The starting design is a nanobody modelled against the molybdopterin synthase sulfur carrier subunit from Acidobacteriota. Its CDR2 lies along a target helix and the neighbouring loops, while CDR3 reaches from that helix to a strand. All structures and outcomes here are computed, not measured.

Target sequence: MRVQVLFFGVLRDLVGRASETLELDEDATVADVLEHYQSRIPKIREMLPSLALSVNQHYSGPGAVLGNGDEVALLPPVSGGACR

Starting binder: QVKLEESGGGLVQAGGSLRLSCAASGRTFSIAKTGWFRQTPGKERELVAAIYPGLDFTHYADSVKGRFTISRDNAKSTVYLQMNSLKPEDTAVYYCAARLPGRIDKYWGPGTQVTVSS

The two are predicted to dock like this:
Amino acid sequence: MRVQVLFFGVLRDLVGRASETLELDEDATVADVLEHYQSRIPKIREMLPSLALSVNQHYSGPGAVLGNGDEVALLPPVSGGACR
Amino acid sequence: QVKLEESGGGLVQAGGSLRLSCAASGRTFSIAKTGWFRQTPGKERELVAAIYPGLDFTHYADSVKGRFTISRDNAKSTVYLQMNSLKPEDTAVYYCAARLPGRIDKYWGPGTQVTVSS
């Protein structure tokens, strides 16, 4: 299946783009997205505990199951603010 | 270059327990995502549990939460699935799978049958 991954803040700079399509197995979760980027860009590994995660604009955990066409956002920490 | 071999399957009465083992060969086991899948006839293979060593995270399907526990022993290169409070609907072929970081394709074991009698 294919999902769209959105990058914000410093992640956008580290990945070099605002978004990309990622091909995953049918049983993939948000954790599989995180594992992909930490292995590709080692500096992201240090940020993982502090990232907020969303699927289709709803906050999610790494165990959220993904479907084809889902949108996964990787949100670096911000002080105090909550956004959708 | 990862080879997986399941063991521990068999016949058990409802309410009983089984422990599946998945022995891995290869030097990358400590960093590989490893999980258990199951398949019943006429249905798609489904994820049961997964362990993500790089993320210090475990995941369970809703149907098995609180009954199944995934764990691993890096010294033995083995992943375990402890299955408690088994139900007839848990009857399936259970497959071990592993995926190296940064890859999408999985290595699969041959599978082990678990049958839960009512």

Numbering is sequential along each chain, not by an antibody scheme. Binder Tyr52, Leu55 and Phe57 gather around target Ala31, and binder Lys33, Arg99 and Lys106 pair with acidic target residues. Each mutant is compared with the template, the best design so far, and replaces it only by improving on it.

## Mutant 1: Phe57→Leu/Lys106→His

Against the target, Phe57→Leu/Lys106→His is predicted to perform worse than the template. Binder Phe57 rests on target Ala31, Pro62 and Gly63, and binder Lys106 forms salt bridges with target Asp25 and Asp27. Leucine lacks the flat ring and histidine is mostly neutral, so either could contribute; the mutant has no reliable pose.

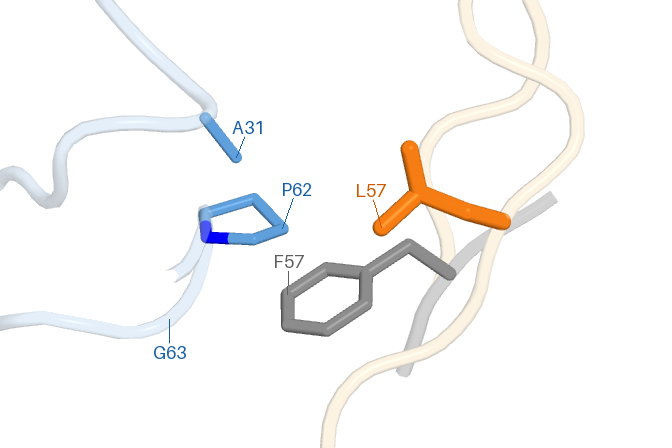
Phe57→Leu near target Ala31, Pro62 and Gly63, with the old side chain gray, the new one orange and the target blue. Dashes in these pictures mark polar contacts in a single prediction; the text follows the consensus of the predictions, so the two can differ.

## Mutant 2: Phe57→Gln/Gly102→Asn

Were the binder to take on Phe57→Gln/Gly102→Asn, the predicted result would be weaker binding. Glutamine brings a polar amide to a largely nonpolar patch, while asparagine replaces a CDR3 glycine that only grazes target His36 and Ser39. The new contacts are uncertain.

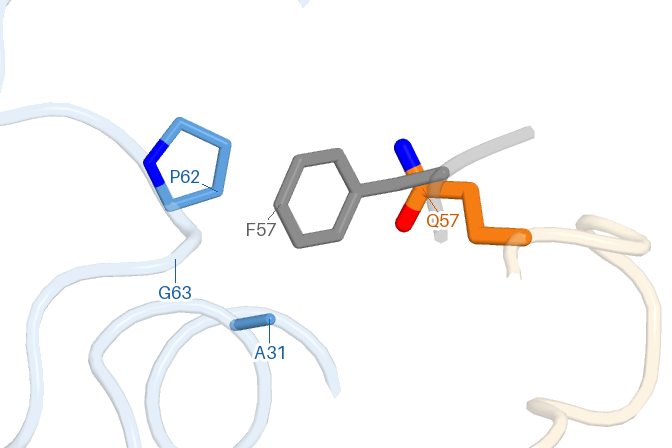
Phe57→Gln near target Ala31, Pro62 and Gly63.

## Mutant 3: Phe57→His/Ile104→Leu

If Phe57→His/Ile104→Leu is engineered into this binder, the target is expected to find it a looser partner. Histidine keeps a ring, but a smaller, more polar one, and leucine moves the branch of a side chain lying against target strand residue Glu23. Conservative as both look, the model cannot place the mutant dependably.

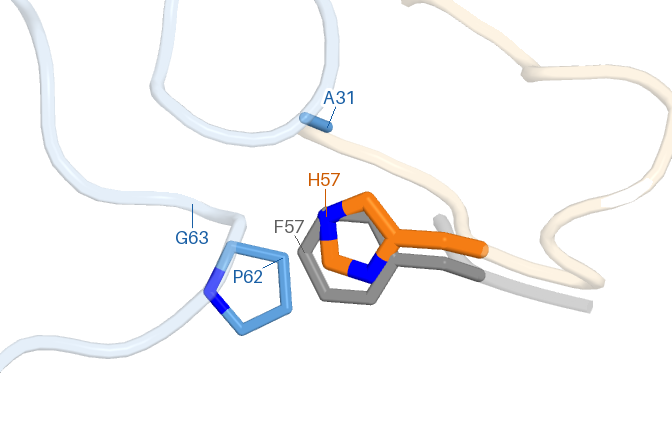
Phe57→His near target Ala31, Pro62 and Gly63.

## Mutant 4: Gly54→Asn/Gly102→Ile

There is reason to expect that Gly54→Asn/Gly102→Ile makes binding stronger. Both binder glycines only brush the target helix. In CDR2, Asn54 now makes a backbone hydrogen bond to target Gln38 and a hydrogen bond to Ser39; in CDR3, Ile102 nestles against target His36, Ser39 and Arg40. Either swap may help by filling unused space, and both enter the template.

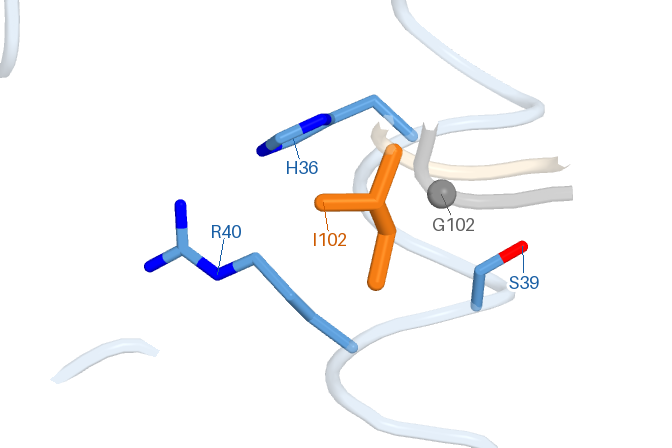
Gly102→Ile near target His36, Ser39 and Arg40.

## Mutant 5: Lys33→Pro/Phe57→Leu

The Lys33→Pro/Phe57→Leu mutant is predicted to perform far worse than the template. Proline removes the CDR1 salt bridge to target Asp32 and constrains the backbone, while leucine gives up the ring on target Ala31 and Pro62. No credible pose emerges.

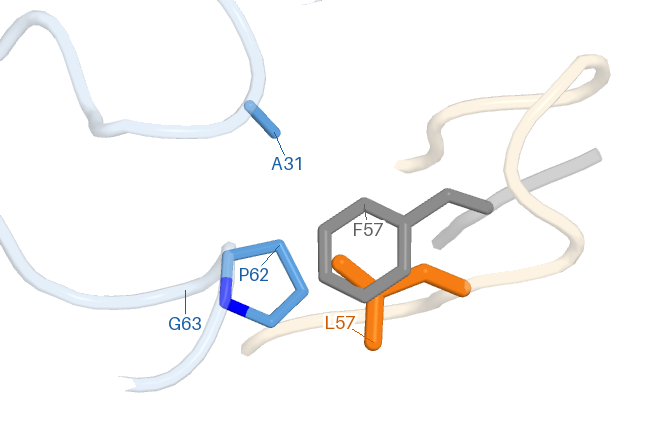
Phe57→Leu near target Ala31, Pro62 and Gly63.

## Mutant 6: Tyr52→Ser/Phe57→Ile

With Tyr52→Ser/Phe57→Ile, the modelled result is a large loss of binding. Binder Tyr52 hydrogen-bonds to target Thr29 and Asp32 and leans on Ala31, Asp32 and Glu35. Serine keeps a hydroxyl but probably lacks the reach, and with both CDR2 rings gone the binder's placement is unresolved.

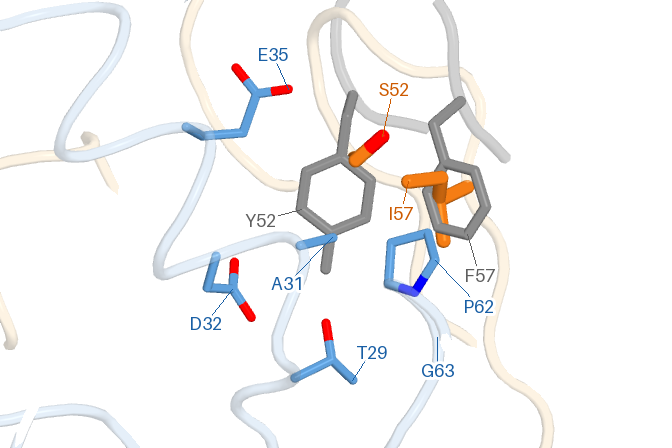
Tyr52→Ser/Phe57→Ile near target Thr29, Ala31, Asp32, Glu35, Pro62 and Gly63.

## Mutant 7: Phe57→Tyr/Lys106→Leu

Given Phe57→Tyr/Lys106→Leu, the target is predicted to find the binder a much looser partner. Tyrosine only adds a hydroxyl to the ring, whereas leucine cannot pair with target Asp25 and Asp27. The lost charge is a plausible cause, but without a trustworthy pose or separate swaps, tyrosine cannot be cleared.

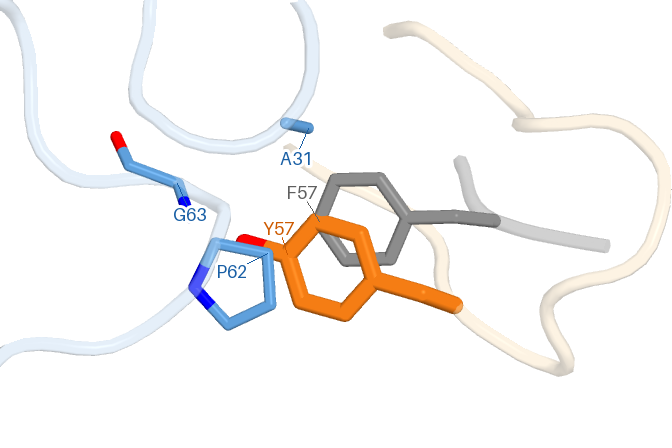
Phe57→Tyr near target Ala31, Pro62 and Gly63.

## Mutant 8: Tyr52→Arg

Tyr52→Arg can be expected to make binding far weaker. A positive charge might seem suited to target Asp32 and Glu35, yet this swap alone leaves the complex poorly defined. Binder Lys33 and Arg99 already serve those acids, and flexible arginine probably cannot reproduce tyrosine's fit over target Ala31.

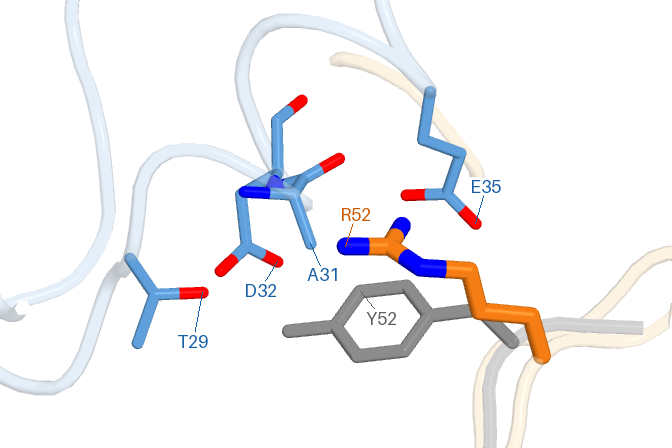
Tyr52→Arg, laid onto the template's pose, near target Thr29, Ala31, Asp32 and Glu35.

## Mutant 9: Tyr52→Asp/Asp56→Ser

Against the target, Tyr52→Asp/Asp56→Ser performs far worse than the template in the model, with no settled pose. Binder Asp56 has no lasting target contact to lose, so suspicion falls on position 52, where aspartate removes the ring and brings negative charge toward target Asp32 and Glu35.

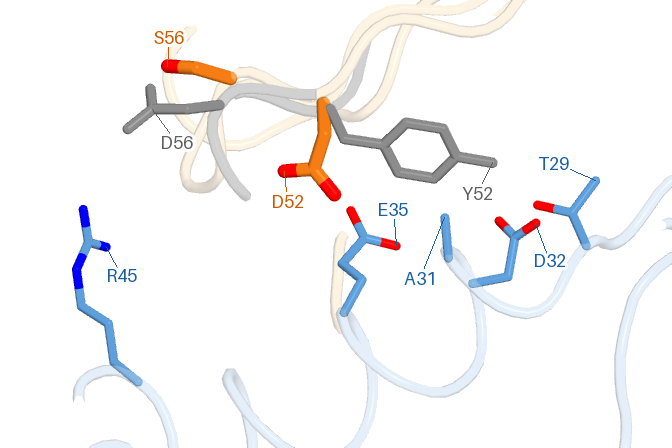
Tyr52→Asp/Asp56→Ser, laid onto the template's pose, with target Thr29, Ala31, Asp32, Glu35 and Arg45.

## Mutant 10: Leu55→Tyr/Lys106→Arg

Were the binder to adopt Leu55→Tyr/Lys106→Arg, predicted binding would fall sharply. Binder Leu55 fits against target Ala31, Leu34 and Glu35, where tyrosine may be too bulky. Arginine keeps the charge facing target Asp25 and Asp27 but changes its geometry. The structure is too uncertain to separate these explanations.

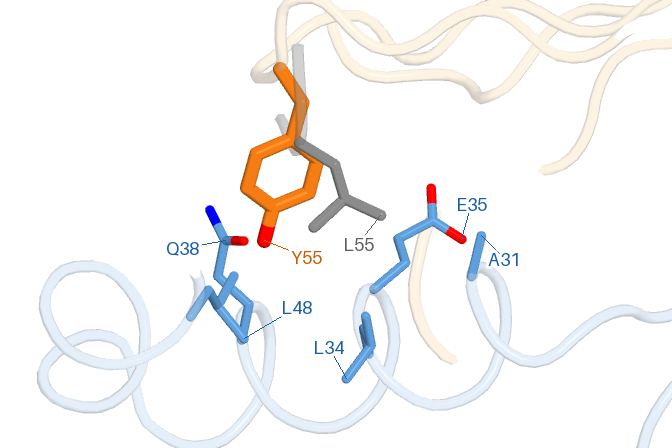
Leu55→Tyr, laid onto the template's pose, near target Ala31, Leu34, Glu35, Gln38 and Leu48.

## Mutant 11: Phe57→Ile

If Phe57→Ile is introduced alone, the target is expected to find the binder a far looser partner. Isoleucine is also nonpolar, yet no convincing pose survives. Hydrophobicity is apparently not enough: the surface at target Ala31 and Pro62 seems to suit phenylalanine's broad, flat face.

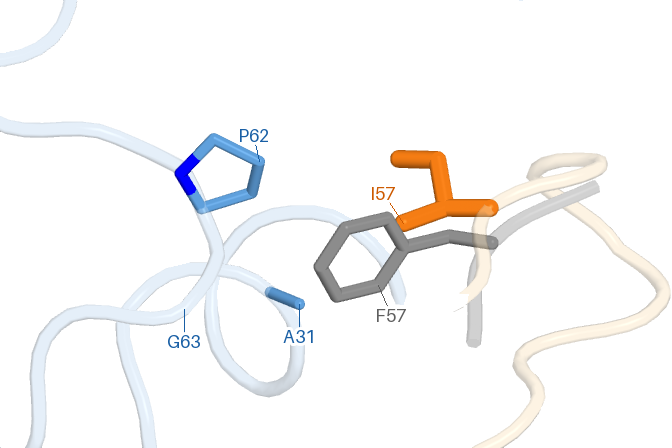
Phe57→Ile near target Ala31, Pro62 and Gly63.

## Mutant 12: His59→Gln

There is reason to expect that His59→Gln weakens binding. The CDR2 histidine rests on target Gly63, whereas glutamine only skims target Thr29. Binder framework residue Phe37 also loses contact with target Asp27, suggesting that the histidine helps seat this edge of the interface.

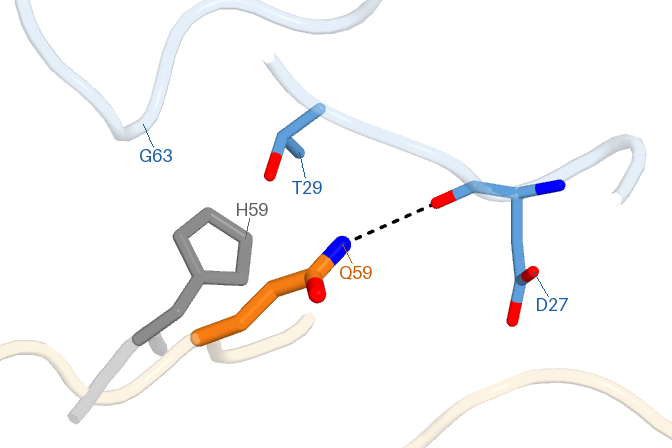
His59→Gln near target Asp27, Thr29 and Gly63.

## Mutant 13: Pro53→Leu

The Pro53→Leu mutant is predicted to perform far better than the template. Neither residue touches the target consistently, and the gains appear in CDR1: binder Ala32 meets target Glu35, and binder Lys33 adds a salt bridge to target Asp27 and packs against Asp32. Replacing the rigid proline may let CDR2 and adjacent CDR1 settle more closely. Leu53 joins the template.

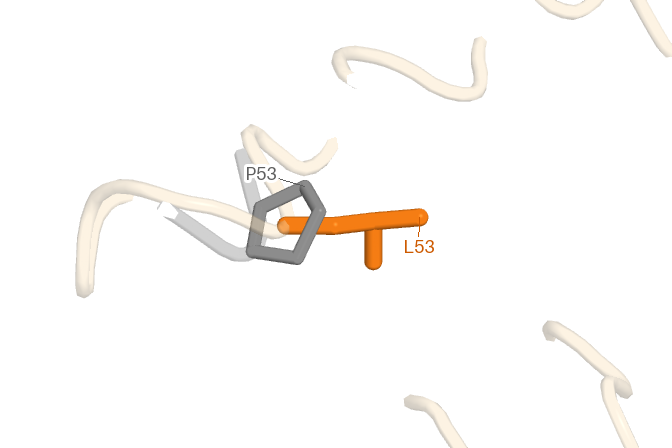
Pro53→Leu, with no target residue close enough to be drawn.

## Mutant 14: Tyr52→Ile/Phe57→Gln

Taking on Tyr52→Ile/Phe57→Gln brings a large predicted loss of binding. Isoleucine cannot make tyrosine's hydrogen bonds to target Thr29 and Asp32, and glutamine is a poor chemical match for target Ala31 and Pro62. Even with binder Leu53 present, the model finds no firm arrangement.

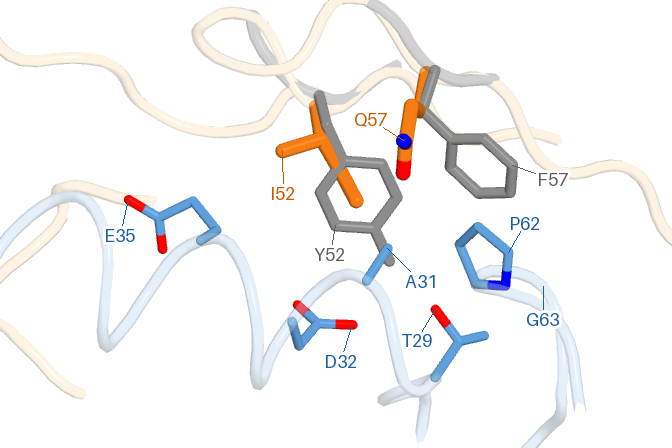
Tyr52→Ile/Phe57→Gln, laid onto the template's pose, near target Thr29, Ala31, Asp32, Glu35, Pro62 and Gly63.

## Mutant 15: Leu100→Glu/Pro101→Lys

If Leu100→Glu/Pro101→Lys is built into CDR3, the target is predicted to find the binder a tighter partner. Binder Pro101 only grazes target Glu35 and Ser39, whereas Lys101 lies against Ser39, and binder Leu55 gains contact with target Gln38. Position 100 has no persistent contact before or after. Neither new charge forms a salt bridge with the target, so a change in loop shape may matter more. Both swaps are carried forward.

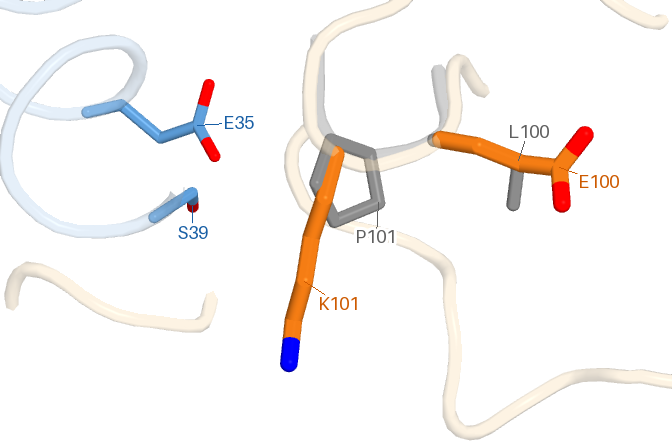
Leu100→Glu/Pro101→Lys with target Glu35 and Ser39.

## Mutant 16: Ile104→Pro/Lys106→Glu

Ile104→Pro/Lys106→Glu is expected to make binding much weaker. Binder Ile104 covers target Glu23 and Leu24, and proline may distort the loop there. Glutamate reverses the charge facing target Asp25 and Asp27, probably turning attraction into repulsion. The binding mode becomes indeterminate.

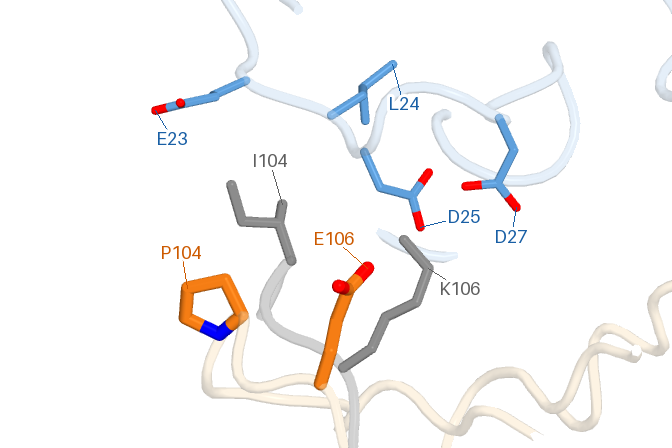
Ile104→Pro/Lys106→Glu, laid onto the template's pose, near target Glu23, Leu24, Asp25 and Asp27.

## Mutant 17: Lys101→Ala/Lys106→His

Against the target, Lys101→Ala/Lys106→His is computed to perform worse than the template. Binder Ala101 hardly reaches target Glu35 and Ser39. Binder His106 hydrogen-bonds to and rests on target Asp25, which binder Ile104 now also touches, but the salt bridges to Asp25 and Asp27 are gone. The new contacts seem not to repay the losses.

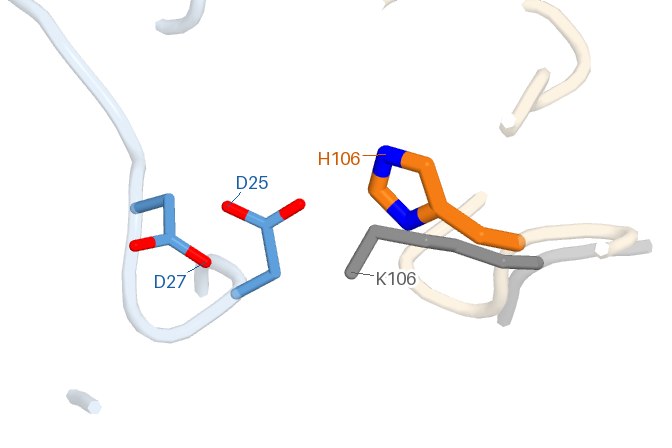
Lys106→His near target Asp25 and Asp27.

## Mutant 18: Arg99→Gly/Ile104→Gln

Were the binder to take on Arg99→Gly/Ile104→Gln, the predicted result would be a steep loss of binding. Glycine removes the salt bridges to target Asp32 and Glu35, and glutamine makes the contact with target Glu23 and Leu24 more polar. Either could account for the absence of a dependable pose.

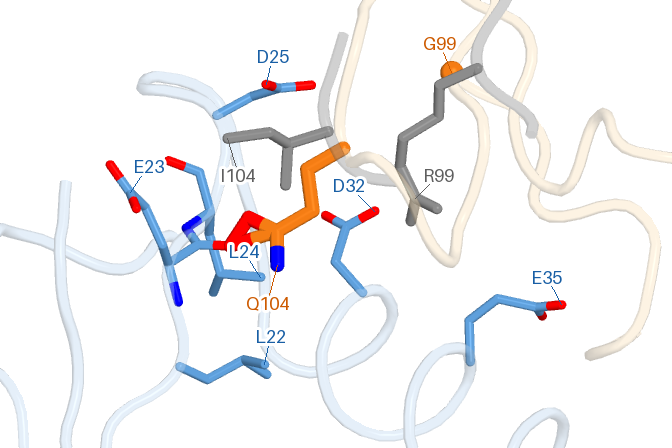
Arg99→Gly/Ile104→Gln near target Leu22, Glu23, Leu24, Asp25, Asp32 and Glu35.

## The final design and its interface

The best design is mutant 15, carrying Pro53→Leu/Gly54→Asn/Leu100→Glu/Pro101→Lys/Gly102→Ile. It is predicted to bind far better than the start, and its interface is modelled with confidence.

Final binder: QVKLEESGGGLVQAGGSLRLSCAASGRTFSIAKTGWFRQTPGKERELVAAIYLNLDFTHYADSVKGRFTISRDNAKSTVYLQMNSLKPEDTAVYYCAAREKIRIDKYWGPGTQVTVSS

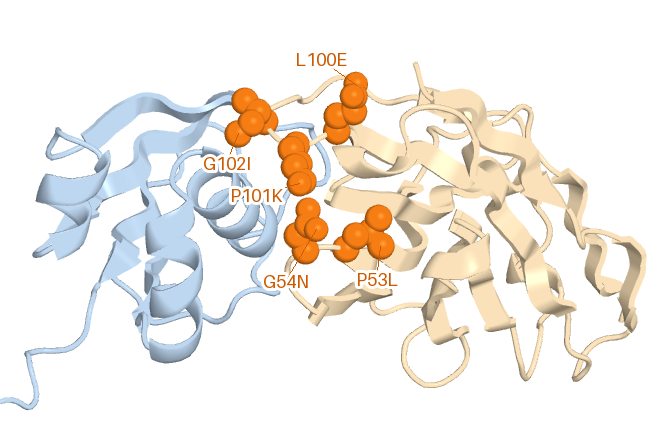
The final complex, target pale blue and binder pale orange, with side chains that differ from the start as orange spheres.

The predictions favor a binder that keeps Tyr52 and Phe57 over target Ala31, with the tyrosine hydrogen-bonding to target Thr29 and Asp32, and Leu55 and His59 alongside. They also favor positive charges at the target's acids: binder Lys33 for Asp27 and Asp32, Arg99 for Asp32 and Glu35, and Lys106 for Asp25 and Asp27, with nonpolar binder Ile104 on the strand. Those charges and Ile104 change only in paired swaps, so their individual worth is inferred.

Predicted gains come from leucine in place of proline at binder position 53, and from pairs of swaps that bring binder Asn54, Lys101 and Ile102 against the target helix between His36 and Arg40. The predictions argue against giving up either CDR2 aromatic, replacing binder His59 with glutamine, or removing or reversing the charges that meet the acidic patch.